# Reshaping a nanobody against an EthD domain-containing protein

The starting design is a 116-residue nanobody (VHH) that rests all three CDR loops on the helices and strands of an EthD domain-containing protein from an Actinomycetes bacterium. The structures and effects described here are computational predictions, and none has been tested experimentally.

Target sequence: MTVKVHIWLRRKEGISPEDFREYWVNTHAPISRDGYEHLKGYDIHLVTKVPRDAEAPYDGLAVLTWEDRDGFGADMQSEVAKQGTDDLANFTSASGLLFVEEIPVK

Starting binder sequence: QVQLVESGGGLVQPRGSLRLSCAASGFTFNILRMSWYRQAPGKEREMVSTITVYPGITNYSDSVKGRFTISRDNAKNTVYLHMNSLKPEDTAVYYCNALALGESPWGQGTQVTVSS

Structure prediction before any mutation:
Amino acid sequence: MTVKVHIWLRRKEGISPEDFREYWVNTHAPISRDGYEHLKGYDIHLVTKVPRDAEAPYDGLAVLTWEDRDGFGADMQSEVAKQGTDDLANFTSASGLLFVEEIPVK
Amino acid sequence: QVQLVESGGGLVQPRGSLRLSCAASGFTFNILRMSWYRQAPGKEREMVSTITVYPGITNYSDSVKGRFTISRDNAKNTVYLHMNSLKPEDTAVYYCNALALGESPWGQGTQVTVSS
């Protein structure tokens, strides 16, 4: 059974949206992308616009995918997991993790 | 922030058993892995056992395999270390650690003493 994880991120105070994007794409994401043995997918969804200029609940969403529970669990036991989760403090002020089911309806 | 509080330490005779508890509180939904470490006087802190929150994959150091069992109660955000066949060499302060998004907090530790 596929394991899909959503991690929402709020940008660290004092970091521009451009620096947040660049750090995430070029420094943070490679830790997991290159380090997790069983990771099959990693997508970044940056918030670019909020209707009526309201405050967004987060600045970006990481979508990560493993093919099964055993691969996810093995990667979460690894030192890469420590490296990746510790690195969030360098560019985020808050984050949260959700396990999700993806249901394609079109 | 995640807070961790260990309990259950004490004095026990060789070949005895003890159960340690680590209760997590605060922003606990971000926890990915919880671990037990120990530190004997004059030695470095060492990993004893780890458990992932989902799907609950466990690991053990060679020195405790077959004697210790780690488990997690998701409803209580609590991790246990069930220690059996205790030896004087198991005497140490036992620490709980959580790997959470953006932080890796430690508890204050609980003393386990196995009398010879």

Numbering runs sequentially along each chain, not by an antibody scheme. In the binder's CDR1, Asn30 hydrogen-bonds to the backbone of target Ser95 and Leu97, Leu32 leans on target Met76, and Arg33 bonds to the target backbone from Met76 to Ser78. In CDR2, Thr50 hydrogen-bonds to target Gln77, while Tyr54, Pro55 and Ile57 cover the surface around target Arg69, Phe72 and Gly73. In CDR3, Leu99 lies along a helix, Leu101 nestles among target Ile7, Leu88, Ser95, Gly96 and Leu97, and Gly102 makes a backbone hydrogen bond with target Thr85.

Each candidate adds substitutions to the best binder so far, the incumbent, and is compared with it.

## The loop flanks and the CDR2 tip

Taken as a pair, Phe29→Leu and Ala100→Lys appear in the model to disfavor binding. Phe29 only grazes target Leu97, and leucine makes no lasting contact. Lys100, like alanine, merely brushes target Thr85. Binder Leu101, however, loses touch with target Ile7, suggesting that these peripheral residues help position the loops. The starting design remains the incumbent.

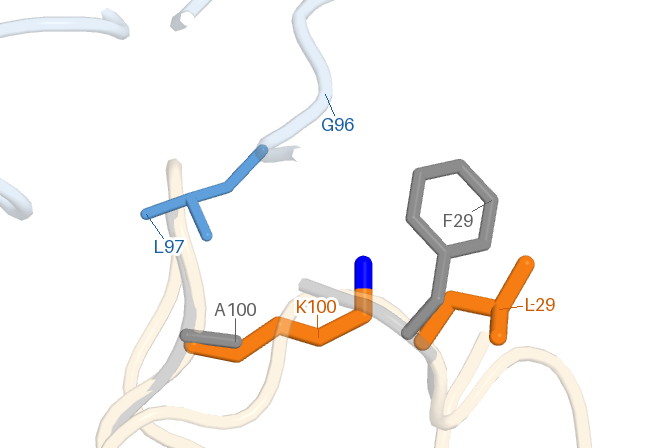
Phe29→Leu and Ala100→Lys near target Gly96 and Leu97, with old side chains in gray, new ones in orange and target residues in blue. Dashes in these pictures mark polar contacts in a single prediction; the text goes by what most predictions agree on, which may be fewer bonds.

The variant with Tyr54→Ile and Pro55→Leu is predicted to be strongly affinity-lowering. Tyr54 lies against target Val3, Arg69, Phe72 and Phe99, and Pro55 against target Arg69 and Gly73. After the change, the binder cannot be placed reliably. Removing a broad ring and a backbone-constraining proline together may unsettle the CDR2 tip.

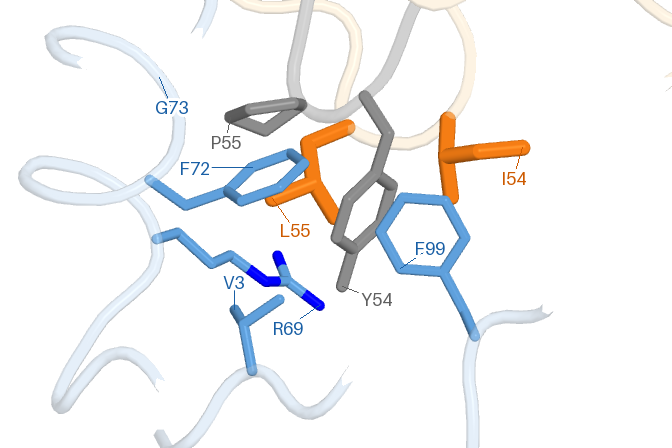
Tyr54→Ile and Pro55→Leu beside target Val3, Arg69, Phe72, Gly73 and Phe99.

Computed ranking places Thr28→Ile with Ile57→Val above the incumbent. Position 28 stays clear of the target. Val57 keeps isoleucine's contact with target Gly73 and its backbone hydrogen bond to target Gln77, and now also meets target Arg69. Binder Pro55 gains a backbone bond to that arginine and packing against target Phe72, while binder Tyr54 leaves target Val3 and Arg69, and binder Thr52 eases off target Gln77. The shorter valine may let CDR2 settle differently on the helix, though its effect is not isolated. Both substitutions are carried forward.

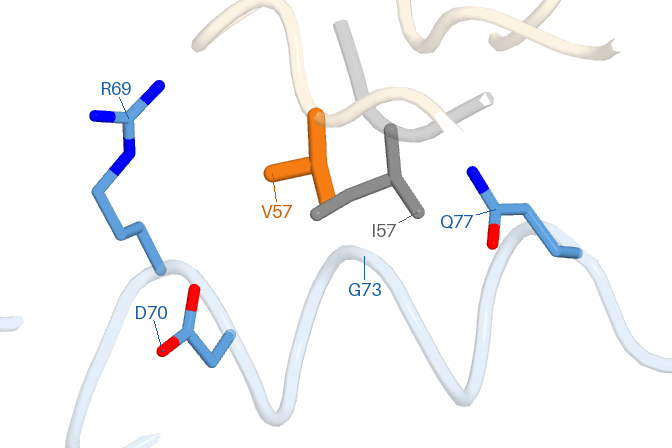
Ile57→Val beside target Arg69, Asp70, Gly73 and Gln77.

With Arg33→Phe and Tyr54→Phe, predicted affinity decreases relative to the new incumbent. Phe54 preserves tyrosine's contact with target Phe99. Phe33 rests on target Met76 and Gln77 but cannot reproduce arginine's hydrogen bonds to their backbone, and its ring may be a poor fit in exchange.

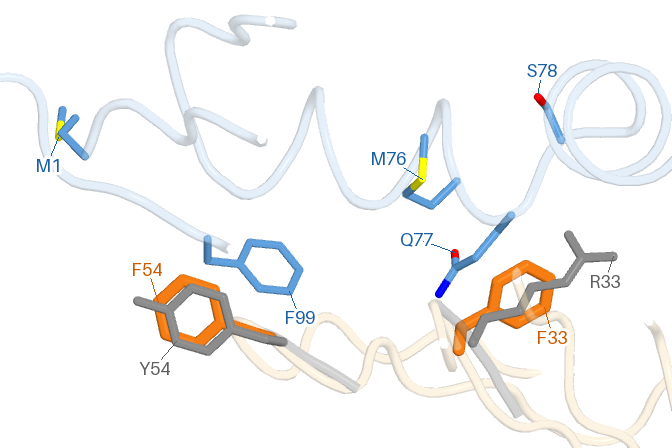
Arg33→Phe and Tyr54→Phe with target Met1, Met76, Gln77, Ser78 and Phe99.

## The leucine contacts and the surface around target Gln77

The variant combining Leu32→Phe and Leu101→Phe, set against the incumbent, is modelled as a much weaker binder. Leu32 sits against target Met76 and Leu97, and Leu101 fills the patch bounded by target Ile7, Leu88 and the Ser95–Leu97 strand. No dependable binding mode emerges with the phenylalanines. Both are hydrophobic, so the likelier difficulty is their larger, rigid shape.

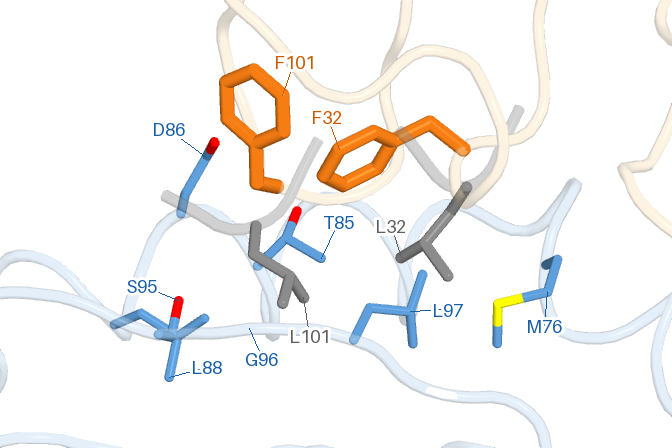
Leu32→Phe and Leu101→Phe laid onto the incumbent's pose, near target Met76, Leu88 and Leu97.

Next come Arg33→Gly and Thr50→Glu, and the result is expected to bind far more loosely than the incumbent. Both original residues hydrogen-bond to target Gln77. Glycine removes one side chain altogether, while glutamate replaces a compact hydroxyl-bearing one with a longer, charged one. The model finds no settled arrangement, plausibly because both holds on this helix are disturbed.

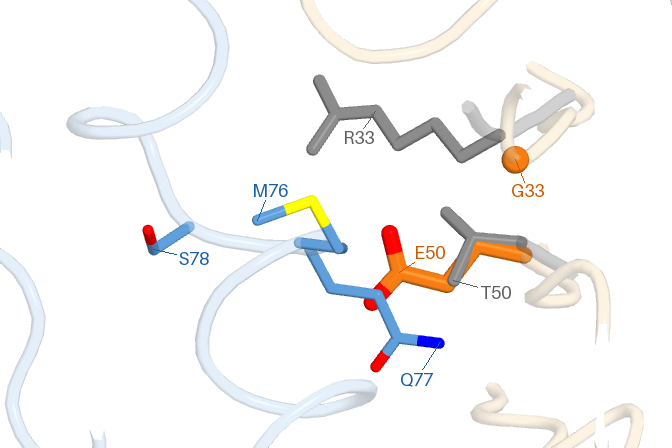
Arg33→Gly and Thr50→Glu laid onto the incumbent's pose, by target Met76, Gln77 and Ser78.

Together, Ile31→Gln and Thr50→Val appear to disfavor predicted binding strongly, leaving the binder's placement uncertain. Valine matches threonine's shape but lacks the hydroxyl for bonding to target Gln77, which suggests that this bond matters. Ile31 only skims target Leu97, though a polar replacement could still disturb CDR1.

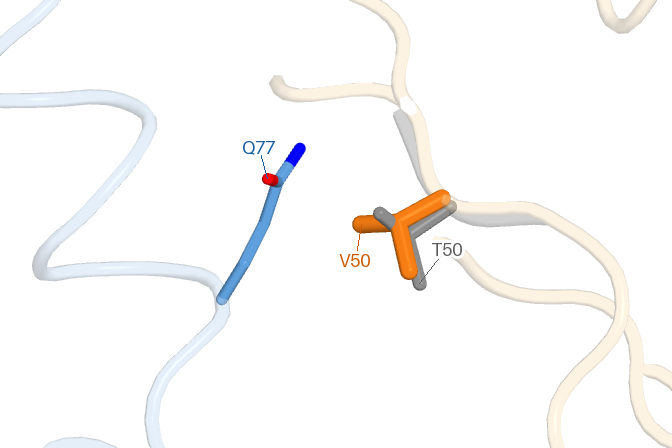
Thr50→Val laid onto the incumbent's pose, next to target Gln77.

The candidate carrying Leu32→Phe and Ala100→Pro is computed to be sharply affinity-lowering, again without a credible docked structure. Phenylalanine may crowd target Met76 and Leu97 where leucine fits. Ala100 hardly reaches target Thr85, but proline would restrict the backbone between binder Leu99 and Leu101, so either substitution could be responsible.

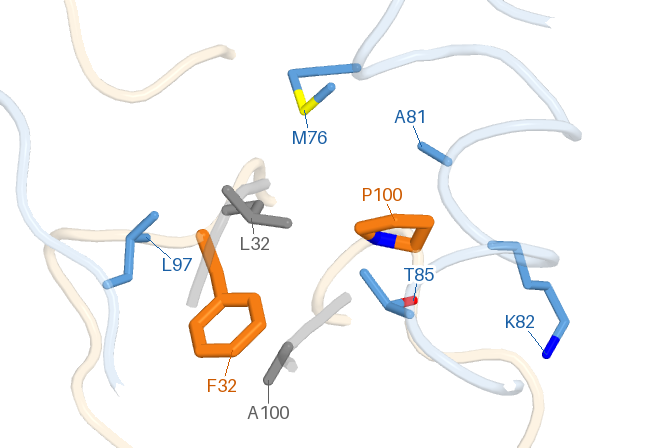
Leu32→Phe and Ala100→Pro laid onto the incumbent's pose, with target Met76, Thr85 and Leu97.

Modelling puts Phe27→Leu with Leu101→Tyr far below the incumbent and yields no trustworthy pose. Phe27 has no persistent target contact, although it may support the CDR1 fold. Tyrosine brings bulk and a hydroxyl to the largely nonpolar site by target Ile7, Leu88 and Leu97. As with phenylalanine, a ring may not fit where Leu101 does.

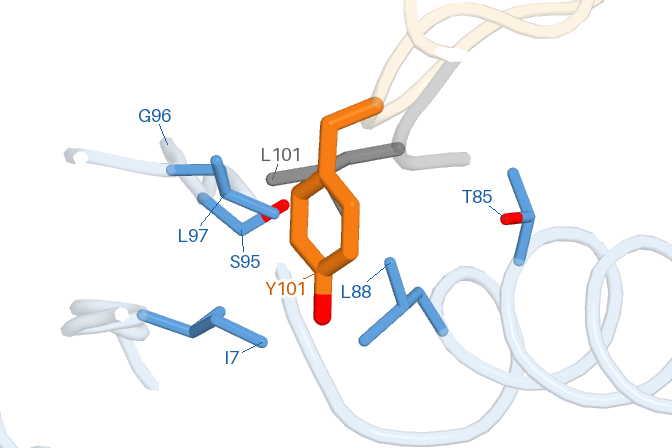
Leu101→Tyr among target Ile7, Thr85, Leu88, Ser95, Gly96 and Leu97.

## CDR2 and its CDR1 neighbors

Following Thr52→Ala and Tyr54→Leu, modelled affinity falls below the incumbent's. Ala52 settles against target Gly73, which threonine only brushes, and Leu54 adds target Val3 and Phe72 to the contact with Phe99. Yet binder Pro55 loses target Phe72, and binder Leu99 loses target Thr85. Local gains may thus be outweighed by poorer seating elsewhere.

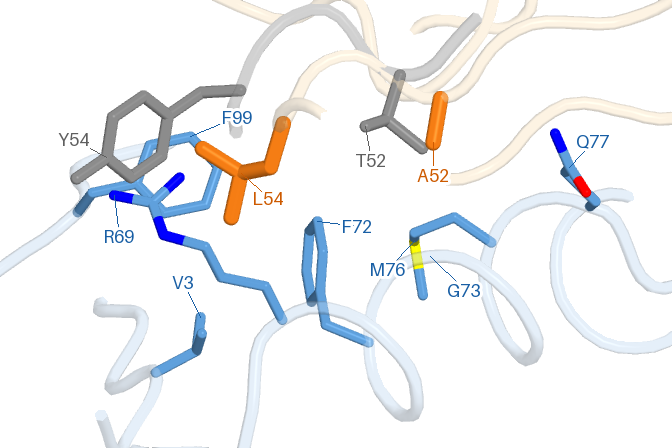
Thr52→Ala and Tyr54→Leu with target Val3, Phe72, Gly73 and Phe99.

The Asn30→Tyr and Tyr54→Phe variant is predicted to be a far weaker binder than the incumbent, with no well-defined position on the target. Asparagine's small amide suits the backbone of target Ser95 and Leu97, and tyrosine is unlikely to reproduce those hydrogen bonds. Since Phe54 keeps its contact with target Phe99 in an earlier candidate, suspicion falls mainly on position 30.

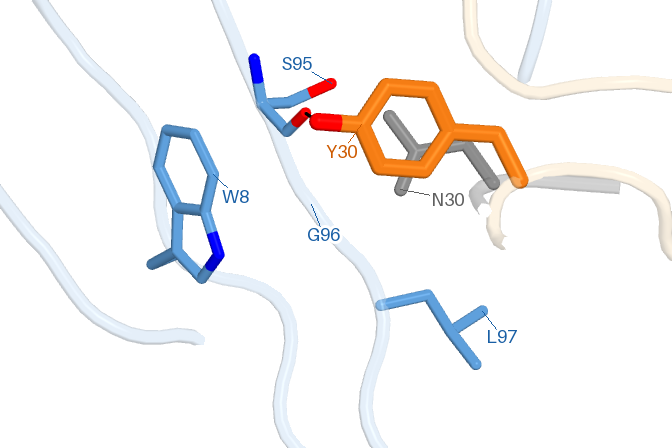
Asn30→Tyr beside target Trp8, Ser95, Gly96 and Leu97.

When Arg33→Asp and Val57→Met are evaluated, the computed result is a much looser binder whose orientation is unresolved. Arginine can donate hydrogen bonds to the backbone carbonyls of target Met76 and Gln77, whereas aspartate would face them with a negative charge. Methionine may also be too long for valine's place against target Arg69 and Gly73.

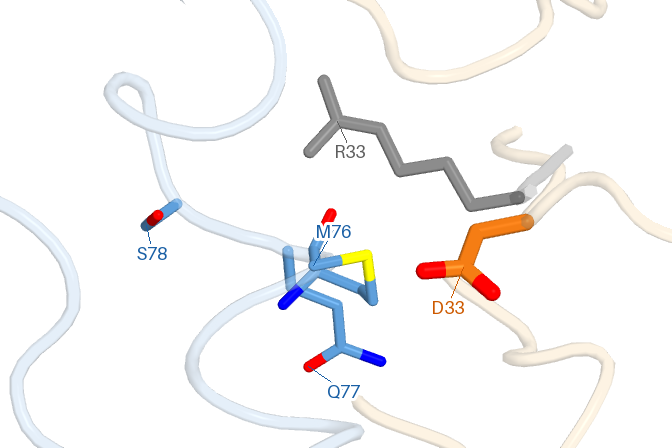
Arg33→Asp laid onto the incumbent's pose, by target Met76, Gln77 and Ser78.

In combination, Arg33→His and Asn59→Ala are predicted to disfavor binding heavily, and no convincing complex forms. Histidine's short, rigid ring may reach the target backbone at Met76 and Gln77 poorly. Asn59 makes only glancing contact with target Gln77, but alanine removes a potential hydrogen-bonding partner there as well.

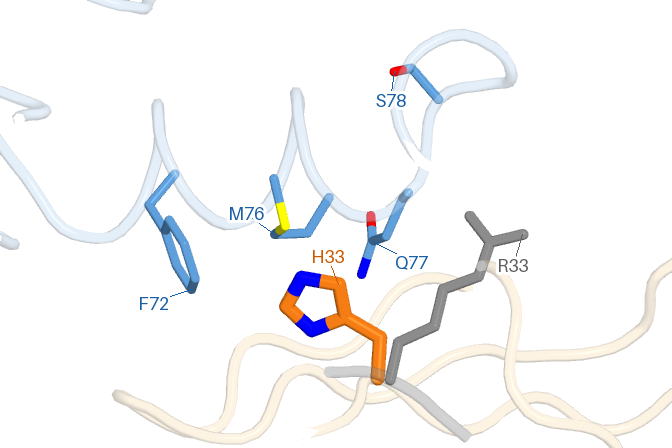
Arg33→His laid onto the incumbent's pose, near target Phe72, Met76, Gln77 and Ser78.

## Along the target helices

Variant Arg33→Gln with Gly56→Asp is classed by the model as affinity-enhancing. Gln33 gives up arginine's contacts with target Gln77 but keeps the backbone hydrogen bond to target Met76 and packs against that residue. Asp56 bonds to target Arg69, which glycine scarcely reaches, as binder Pro55 loses its own bond there and gains contact with target Val3. The new bond involves backbone, so it should not be read as a salt bridge, although a negative charge near arginine may help. This pair joins the incumbent.

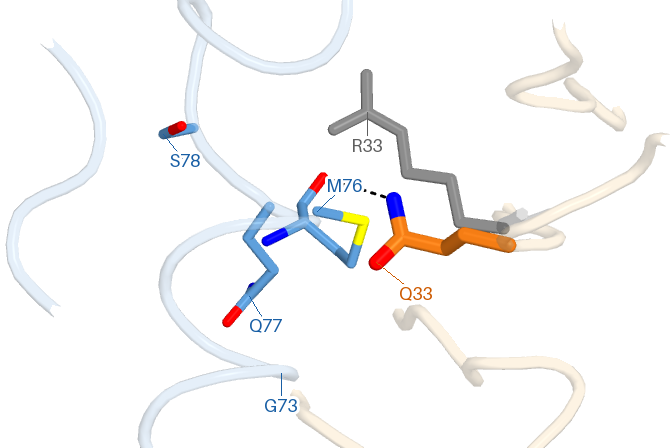
Arg33→Gln beside target Gly73, Met76, Gln77 and Ser78.

Computed ranking leaves Leu32→Phe with Ala100→Ser far below the updated incumbent, with no reliable pose. Serine is a mild change at a position that just grazes target Thr85. Phe32 has now accompanied the same result with different partners, which supports, without proving, a size limit against target Met76 and Leu97.

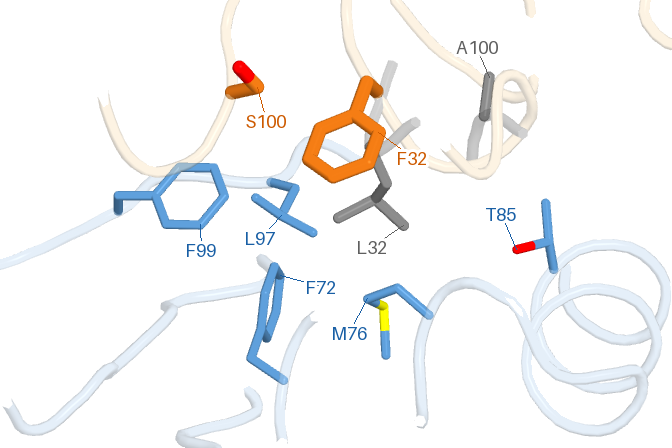
Leu32→Phe and Ala100→Ser with target Phe72, Met76, Thr85, Leu97 and Phe99.

After Pro55→Leu and Asn59→Asp, predicted affinity drops steeply. Leu55 retains proline's contacts with target Val3 and Phe72, reaches target Phe99, and trades packing on target Arg69 for a backbone bond. However, Asp59 loses the hydrogen bond that Asn59 makes to target Gln77 in this incumbent. Binder Asp56 also loses its bond to target Arg69, and binder Thr52 leaves target Met76. Proline's rigidity and asparagine's neutral amide may both help hold CDR2 in place.

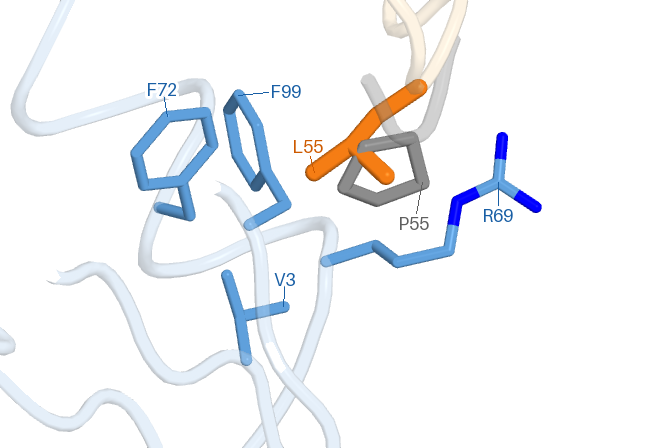
Pro55→Leu beside target Val3, Arg69, Phe72 and Phe99.

The Gln33→Leu and Ser104→Asn variant, set against the incumbent, is predicted to be a stronger binder. Leu33 exchanges glutamine's hydrogen bond and packing at target Met76 for packing on target Gln77, suggesting that a good nonpolar fit can replace the bond. Ser104 brushes target Lys82, Thr85 and Asp86, and Asn104 only the lysine, so the contacts offer little explanation there. Both substitutions are kept.

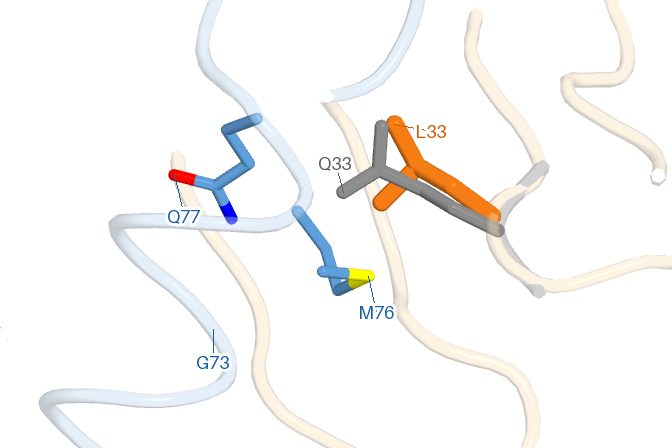
Gln33→Leu beside target Gly73, Met76 and Gln77.

## The whole interface

This last candidate is the best overall. It differs from the start by Thr28→Ile, Arg33→Leu, Gly56→Asp, Ile57→Val and Ser104→Asn, has a confidently modelled interface, and is predicted to bind far better.

Final binder sequence: QVQLVESGGGLVQPRGSLRLSCAASGFIFNILLMSWYRQAPGKEREMVSTITVYPDVTNYSDSVKGRFTISRDNAKNTVYLHMNSLKPEDTAVYYCNALALGENPWGQGTQVTVSS

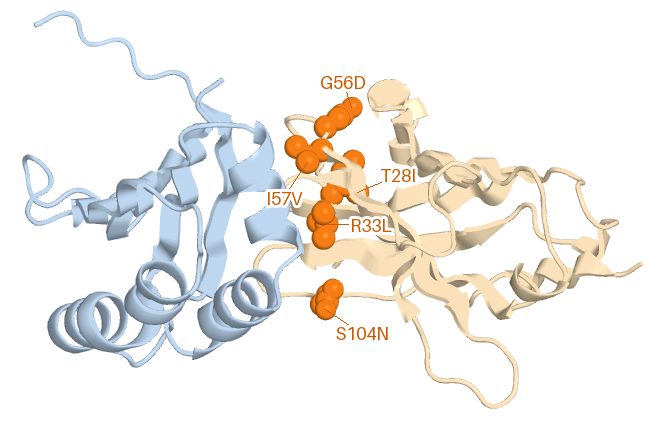
The final complex, with the target in pale blue, the binder in pale orange and side chains that differ from the start as orange spheres.

Because substitutions come in pairs, preferences at single positions remain inferences. The predictions favor leucines at binder position 32, against target Met76 and Leu97, at 99, along the helix bearing target Thr85, and at 101, by target Ile7, Leu88 and Leu97. They favor small, neutral polar residues for the hydrogen bonds: binder Asn30 to the target's Ser95–Leu97 backbone, and binder Thr50 and Asn59 to target Gln77. Binder Gly102 supplies a backbone bond to target Thr85.

At the CDR2 tip, the favored arrangement is Tyr54 against target Phe99, with Pro55, Asp56 and a compact Val57 around target Arg69. Binder position 33 does best with an uncharged, medium-sized, non-aromatic side chain such as leucine or glutamine. The predictions argue against aromatic rings at binder positions 30, 32, 33 and 101, negative charge at 33, 50 and 59, and replacing Pro55 with leucine or removing the hydroxyl of Thr50.